How can a small helical protein grip a surface that mixes charged side chains, exposed backbone and small nonpolar patches? This site on gamma-glutamylcyclotransferase from Pseudomonadota poses that problem, since any polar group buried on binding gives up water and needs a new partner. All structures and binding outcomes here are computed predictions, and none comes from an experiment.

Target sequence: MAAGMKWYFAYGSNMDARRLFDDRMKSKGIVWGERIGGRLDGWRLTFDKLVTRAGAPPGAGAGNIVTASGEAVHGTLNLLPPAGFDELDVHEGVAGGHYERRTVPVVRADNGEAVEAIAYVALKVAAGLRPTRAYLACLLAGRDLLPADYWERLGATPTVD

Starting binder: MRTPREYFEASMERFAAELDRYENDPSLSPEEREMARADTLEMASNVKDDFIVAMRDERRRRQ

The binder has 63 residues and meets the target mostly through its second helix. There, Met35 rests against target Ala134, Tyr135 and Cys138, Asp39 pairs with target Arg19 and Arg24, and Glu42 meets the target loop from Val51 to Arg53. Each candidate makes swaps in the incumbent, the best binder so far, and is compared with it.

## Candidate 1

Binder Glu31 grazes target Ala134, while Met35 lies against target Arg19, Ala134, Tyr135 and Cys138. What do E31L and M35E do?

Prediction: A gain, and both swaps carry forward. Leu31 settles on target Ala134, while Glu35 keeps most of methionine's contacts and hydrogen-bonds to the backbone of target Tyr135. Either the packing or the new bond could be responsible.

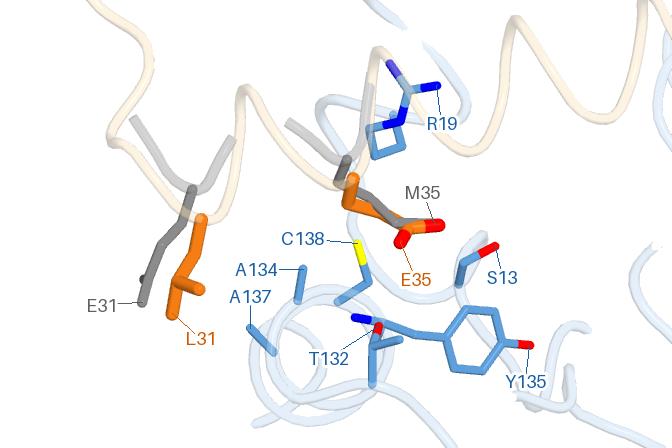
M35E and E31L, with old side chains gray, new ones orange, and target residues including Arg19, Ala134 and Tyr135 blue. Throughout, dashed lines are the polar contacts of just the one model drawn; a bond that most other predictions lack is treated as absent in the text.

## Candidate 2

Binder Glu42 hydrogen-bonds to target Thr52 and Arg53, and Asp50 to the backbone of target Gly96. How do E42W and D50W fare?

Prediction: The result is a loss. Trp42 reaches target Arg53, His91 and His98 but gives up the loop hydrogen bonds, as does binder Ser45, and Trp50 only skims target Ala95. Bulk seems a poor substitute for those bonds.

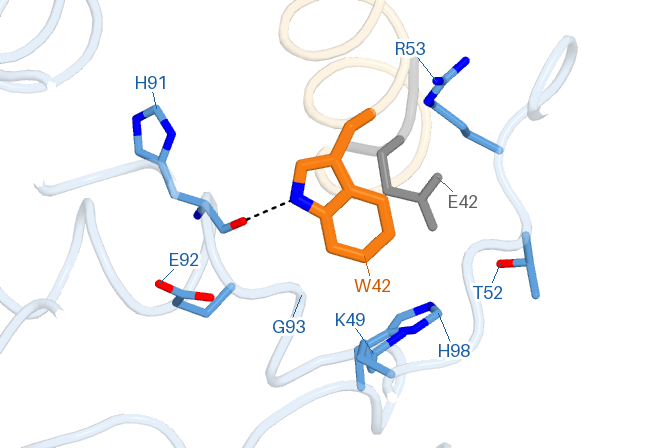
E42W beside target Thr52, Arg53, His91 and His98.

## Candidate 3

Binder Glu35 bonds to the backbone of target Tyr135, and Glu42 to target Thr52 and Arg53. What follows from E35D and E42G?

Prediction: A large loss, with no reliable placement of the binder. Shortening both side chains may release two anchors at once, and glycine also tends to weaken helices.

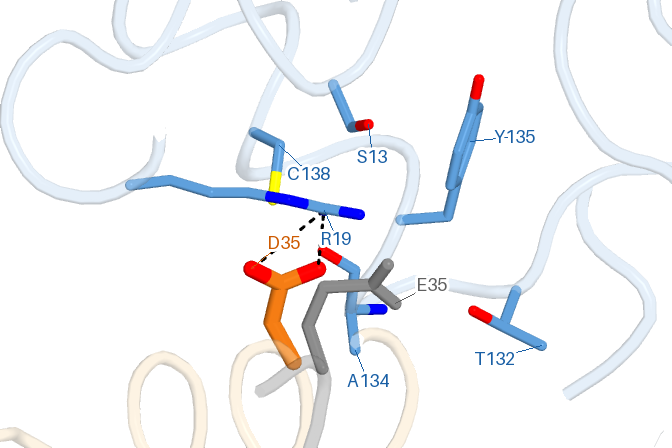
E35D near target Arg19, Ala134 and Tyr135.

## Candidate 4

On the binder's first helix, Arg21 brushes target Asp23 and Tyr22 hydrogen-bonds to target Arg19. Do R21S and Y22V matter?

Prediction: Essentially no change, so the incumbent stays. Neither smaller residue keeps a steady target contact, which suggests that the old contacts contribute little.

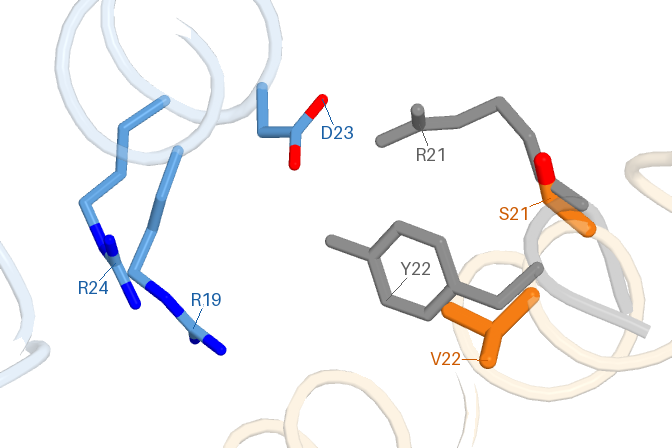
Y22V and R21S with target Arg19, Asp23 and Arg24.

## Candidate 5

Binder Glu18 grazes target Arg24, Tyr22 bonds to target Arg19, Glu35 bonds to target Tyr135, and Asp39 pairs with both arginines. What comes of E18K, Y22W, E35D and D39E?

Prediction: Together they bring a loss. Lys18 and Trp22 find no steady partner. Glu39 keeps both salt bridges, and Asp35 pairs with target Arg19 but leaves Tyr135 and Cys138. Reach may matter as well as charge, though no swap is isolated.

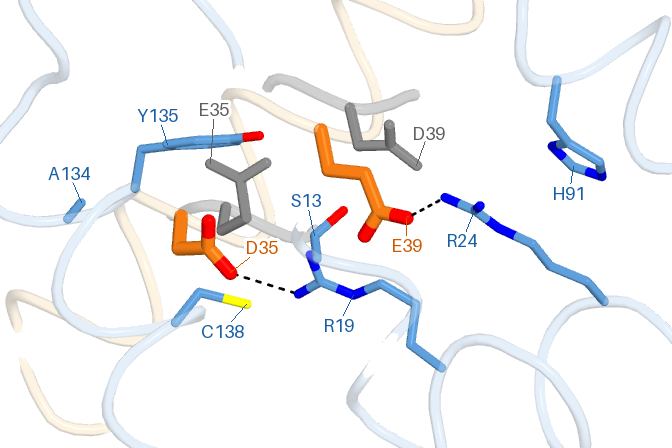
E35D and D39E among target Arg19, Arg24 and Tyr135.

## Candidate 6

Leu28, in the binder's connecting loop, leans on target Arg18, and Leu31 on target Ala134. What happens with L28T and L31K?

Prediction: The loss is large, and the bound arrangement is uncertain. Less nonpolar contact and an added positive charge near an arginine-rich surface are both plausible causes.

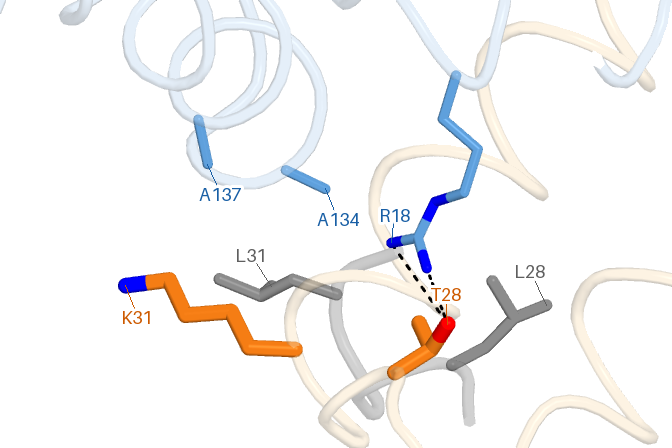
L31K and L28T with target Arg18, Ala134 and Ala137.

## Candidate 7

Binder Glu18 lightly touches target Arg24, and Leu31 sits on target Ala134. Where do E18L and L31E lead?

Prediction: Binding stays about level, and neither swap is kept. Leu18 grazes target Asp23, Glu31 rests on target Ala137, and binder Glu35 gains a salt bridge to target Arg19. Leucine at 31 thus looks dispensable, pointing to M35E as the likelier source of the earlier gain.

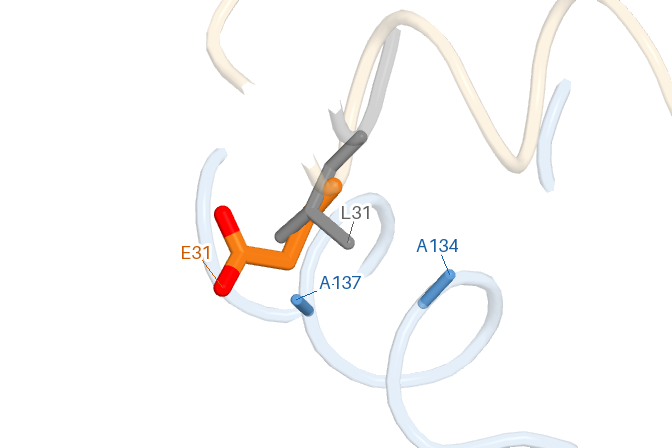
L31E beside target Ala134 and Ala137.

## Candidate 8

Binder Tyr7 skims target Val90, while Asp50 touches target Ala95 and bonds to the Gly96 backbone. What is the effect of Y7T and D50A?

Prediction: This pair yields a gain and enters the incumbent. Thr7 has no steady contact, Ala50 still touches target Ala95, and binder Glu35 now pairs with target Arg19. Alanine may help by favoring the helix and sparing a charge from burial, but Thr7 could contribute too.

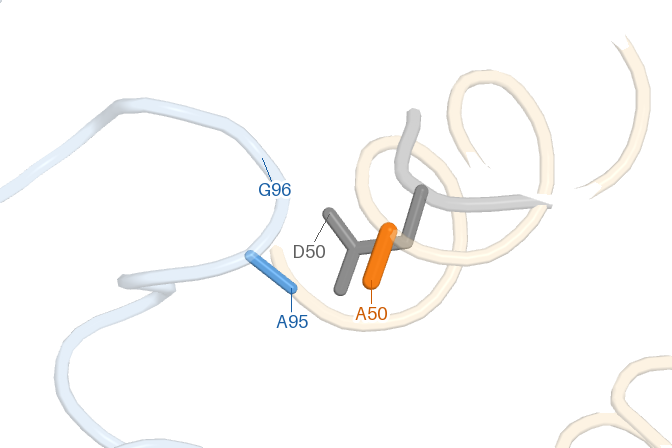
D50A next to target Ala95 and Gly96.

## Candidate 9

Binder Glu35 pairs with target Arg19 and bonds to the Tyr135 backbone, while Leu41 lies along target Arg53. How do E35L and L41I compare?

Prediction: A large loss follows. Ile41 still meets target Arg53, but Leu35 retains only packing against target Ala134 and Cys138. The missing polar bonds at 35 are the likely cause.

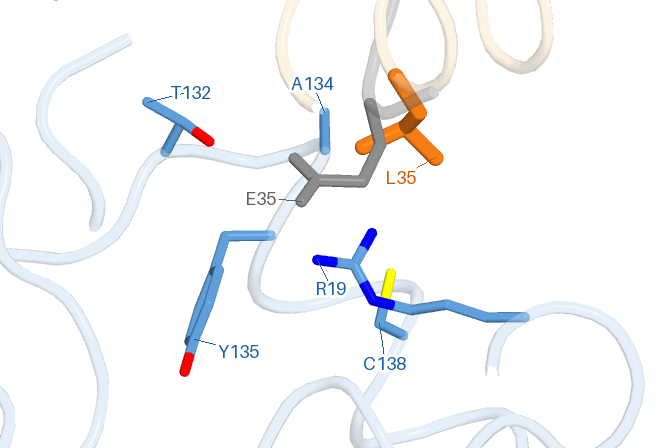
E35L facing target Arg19, Ala134, Tyr135 and Cys138.

## Candidate 10

Binder Asp39 forms salt bridges with target Arg19 and Arg24, and Glu42 with target Arg53. What do D39G and E42R bring?

Prediction: They bring a large loss, with no dependable model of the complex. Removing two acids and adding a base probably turns attraction to these arginines into repulsion.

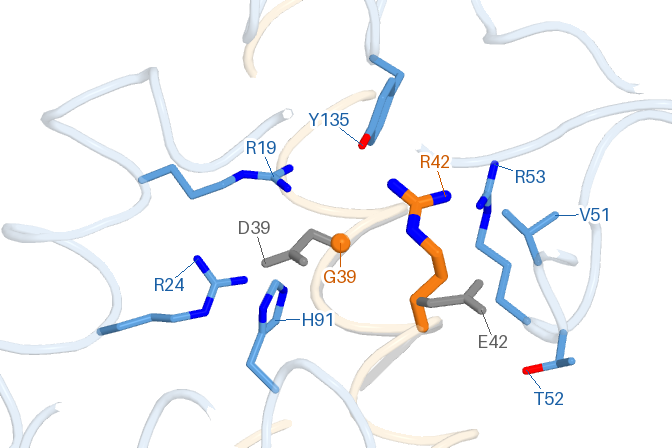
E42R and D39G, laid onto the incumbent's pose, near target Arg19, Arg24 and Arg53.

## Candidate 11

Binder Leu31 and Glu35 cover the target helix around Ala134, Glu42 holds the target's Thr52 loop, and Val47 grazes target Val90. What about L31D, E35L, E42Y and V47T?

Prediction: The loss is large, and the binder cannot be placed with confidence. Replacing both hydrogen-bonding glutamates is a reasonable suspect, although four simultaneous swaps leave the cause open.

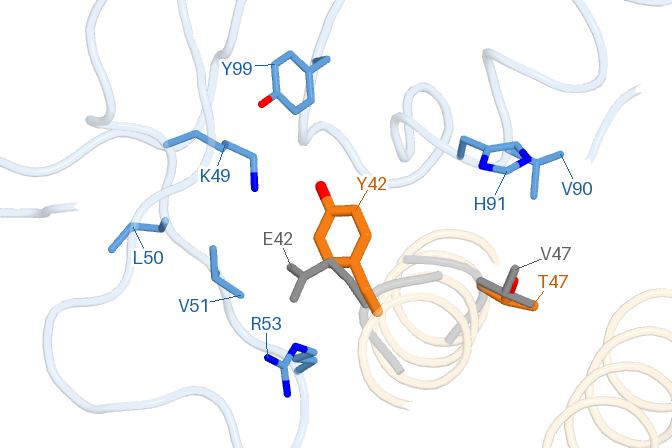
E42Y and V47T with target Val51, Arg53, Val90 and His91.

## Candidate 12

Binder Phe15 has no steady target contact, and Glu32 just reaches target Arg18. Do F15V and E32Q shift anything?

Prediction: Yes, there is a gain, and both are kept. Val15 stays clear of the target and Gln32 still only grazes target Arg18, so the contacts do not explain the result.

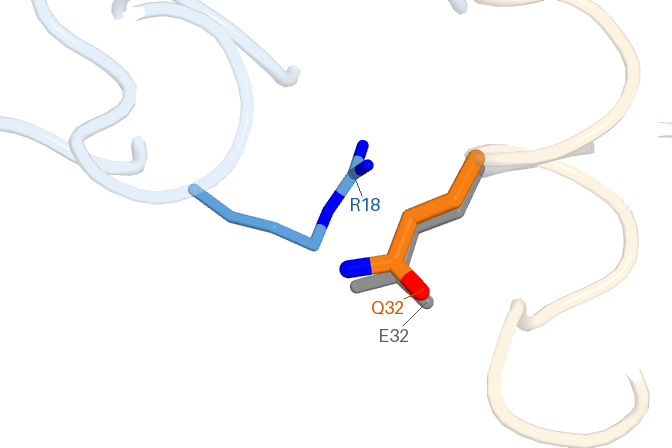
E32Q beside target Arg18.

## Candidate 13

Binder Glu35 links target Arg19 and Tyr135, and Glu42 bonds to target Thr52 and Arg53. How does the binder respond to E35D and E42R?

Prediction: It suffers a large loss. Asp35 keeps the salt bridge but loses target Tyr135. Arg42 abandons the loop hydrogen bonds and approaches target Arg19 and Arg24, so repulsion probably compounds the missing bonds.

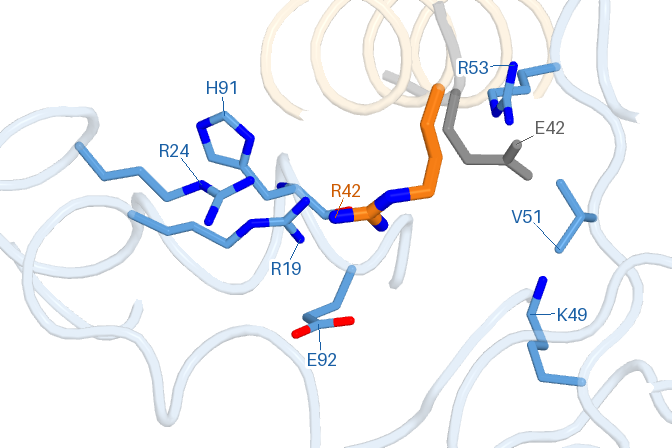
E42R among target Arg19, Arg24, Arg53 and His91.

## Candidate 14

Binder Leu28 rests on target Arg18, and Ala50 on target Ala95. What results from L28F and A50S?

Prediction: A loss, although both contacts persist and Ser50 adds a hydrogen bond to the backbone of target Gly96. The contacts offer no clear reason, but serine's weaker preference for helices could play a part.

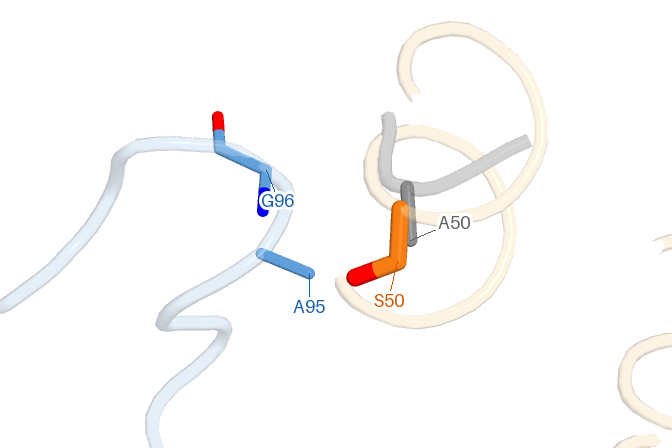
A50S alongside target Ala95 and Gly96.

## Candidate 15

Binder Arg21 brushes target Asp23, while Glu42 bonds to target Thr52 and Arg53. What should R21Y and E42V do?

Prediction: These swaps produce a loss. Tyr21 has no steady partner, and Val42 touches target Arg53 without hydrogen bonding. Binder Ser45 and Asn46 also lose bonds, suggesting that position 42 helps seat its neighbors.

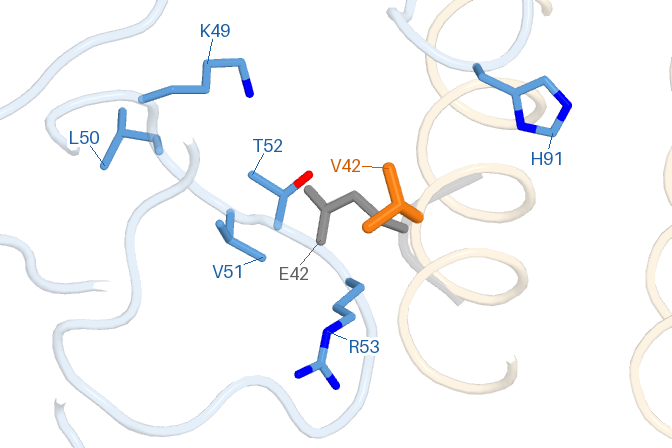
E42V by target Val51, Thr52 and Arg53.

## Candidate 16

Binder Met1 and Leu19 lack steady target contacts, Glu18 pairs with target Lys28, and Glu42 pairs with target Arg53 while bonding to its loop. How do M1G, E18H, L19K and E42Q fare?

Prediction: A gain makes this the incumbent. Gln42 gives up the salt bridge yet keeps the hydrogen bonds to target Thr52 and Arg53, so those bonds appear to matter more than charge. His18 and binder Arg21 engage target Asp23, while Gly1 and Lys19 stay free. No single swap can take the credit.

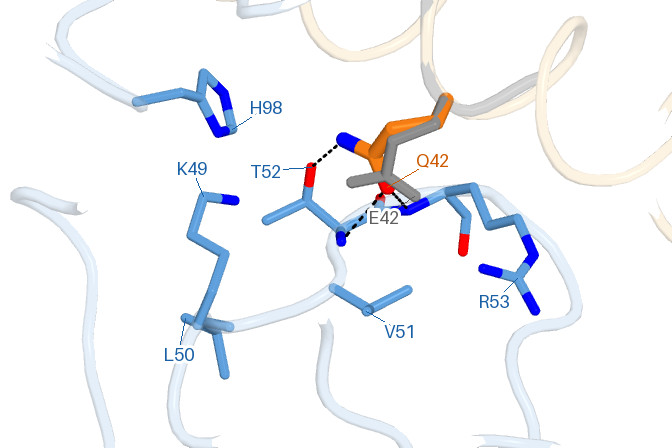
E42Q with target Val51, Thr52 and Arg53.

## Candidate 17

Binder Arg2, Glu9, Ala17 and Lys48 make no lasting contact with the target. What changes with R2L, E9K, A17E and K48R?

Prediction: Neither gain nor loss emerges, and the incumbent stands. Only Glu17 finds a partner, target Lys28. That salt bridge may be too exposed to water to add much.

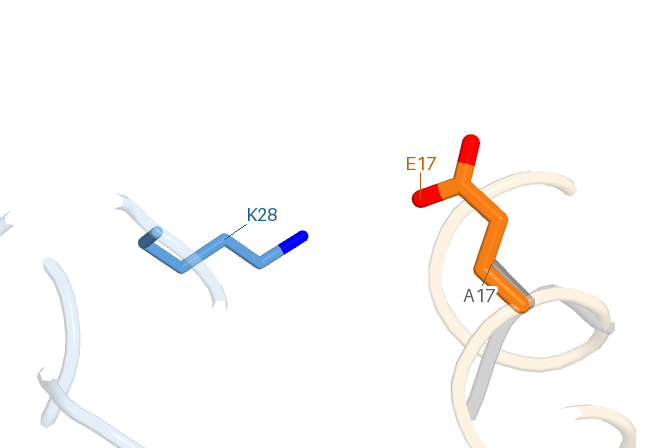
A17E near target Lys28.

## Candidate 18

Arg5 and Glu13, on the binder's first helix, have no steady target partners. What does reversing their charges with R5E and E13R do?

Prediction: Binding is about unchanged, and the swaps are set aside. Neither new residue engages the target and net charge is preserved, which probably explains the tie.

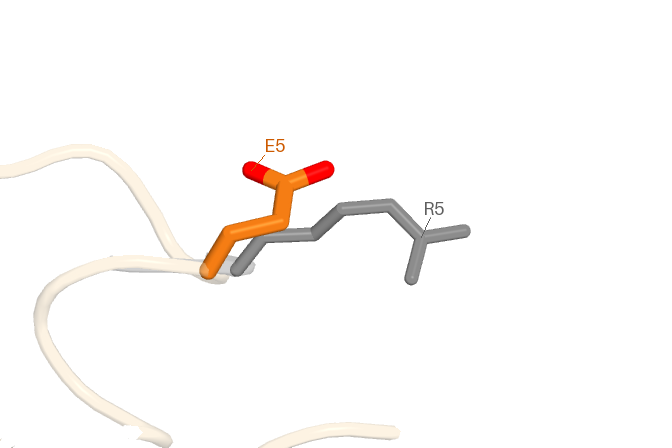
R5E, with no target residue close enough to draw.

## Candidate 19

Binder Glu35 pairs with target Arg19, Gln42 bonds to target Thr52 and Arg53, Ala50 touches target Ala95, and Val53 grazes target Ala95 and Gly96. What follows from E35M, Q42E, A50N and V53P?

Prediction: The combination gives a large loss. Met35 packs without a salt bridge, Glu42 pairs with target Arg53 but misses the loop hydrogen bonds, Asn50 bonds to target Gly96, and Pro53 loses contact. Since glutamate at 42 serves earlier incumbents well, the lost charge at 35 and proline's disruption of the helix are likelier causes.

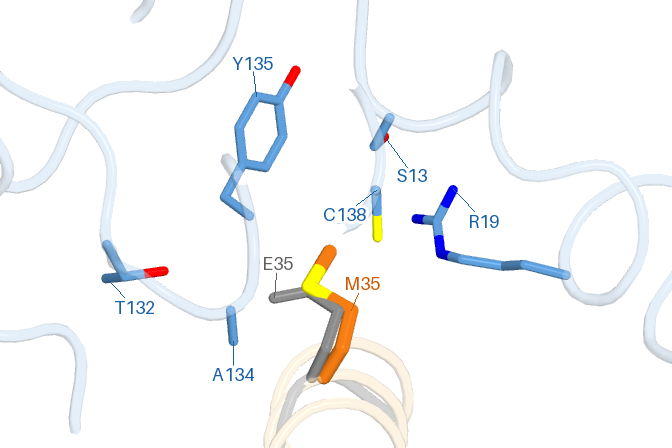
E35M amid target Arg19, Ala134, Tyr135 and Cys138.

## What the target wants

The best design overall is candidate 16, a large predicted gain over the start with a confidently modelled interface. It carries M1G, Y7T, F15V, E18H, L19K, E31L, E32Q, M35E, E42Q and D50A.

Final binder: GRTPRETFEASMERVAAHKDRYENDPSLSPLQREEARADTLQMASNVKDAFIVAMRDERRRRQ

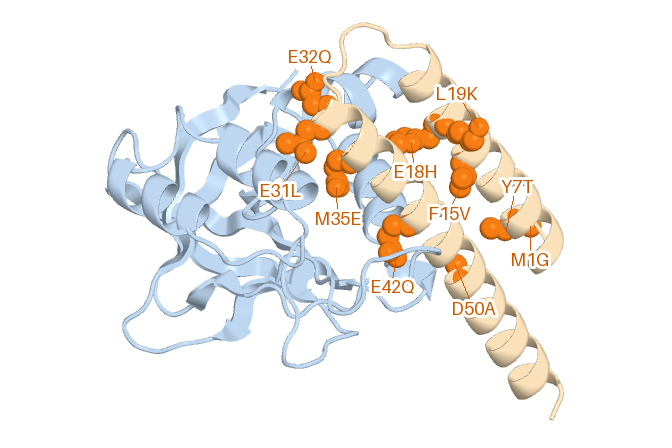
The final complex, with the target pale blue, the binder pale orange, and side chains that differ from the start as orange spheres.

The predictions favor an interface carried by binder positions 35, 39 and 42. At 35 they favor glutamate, long enough to pair with target Arg19 while lying against Ala134, Tyr135 and Cys138. At 39 an acid suits target Arg19 and Arg24, though aspartate is never varied alone. At 42, glutamine or glutamate can hydrogen-bond to target Thr52 and Arg53, with binder Ser45, Asn46 and Asp49 extending the polar network.

Around this core, the favored binder has leucine at 28 against target Arg18, alanine at 50 against target Ala95, and polar partners for target Asp23. Position 31 tolerates leucine or glutamate, and much of the first helix accepts change. The predictions argue against shorter or nonpolar residues at 35, against aromatic, nonpolar or positive ones at 42, and, more tentatively, against lysine at 31 and glycine or proline within the second helix.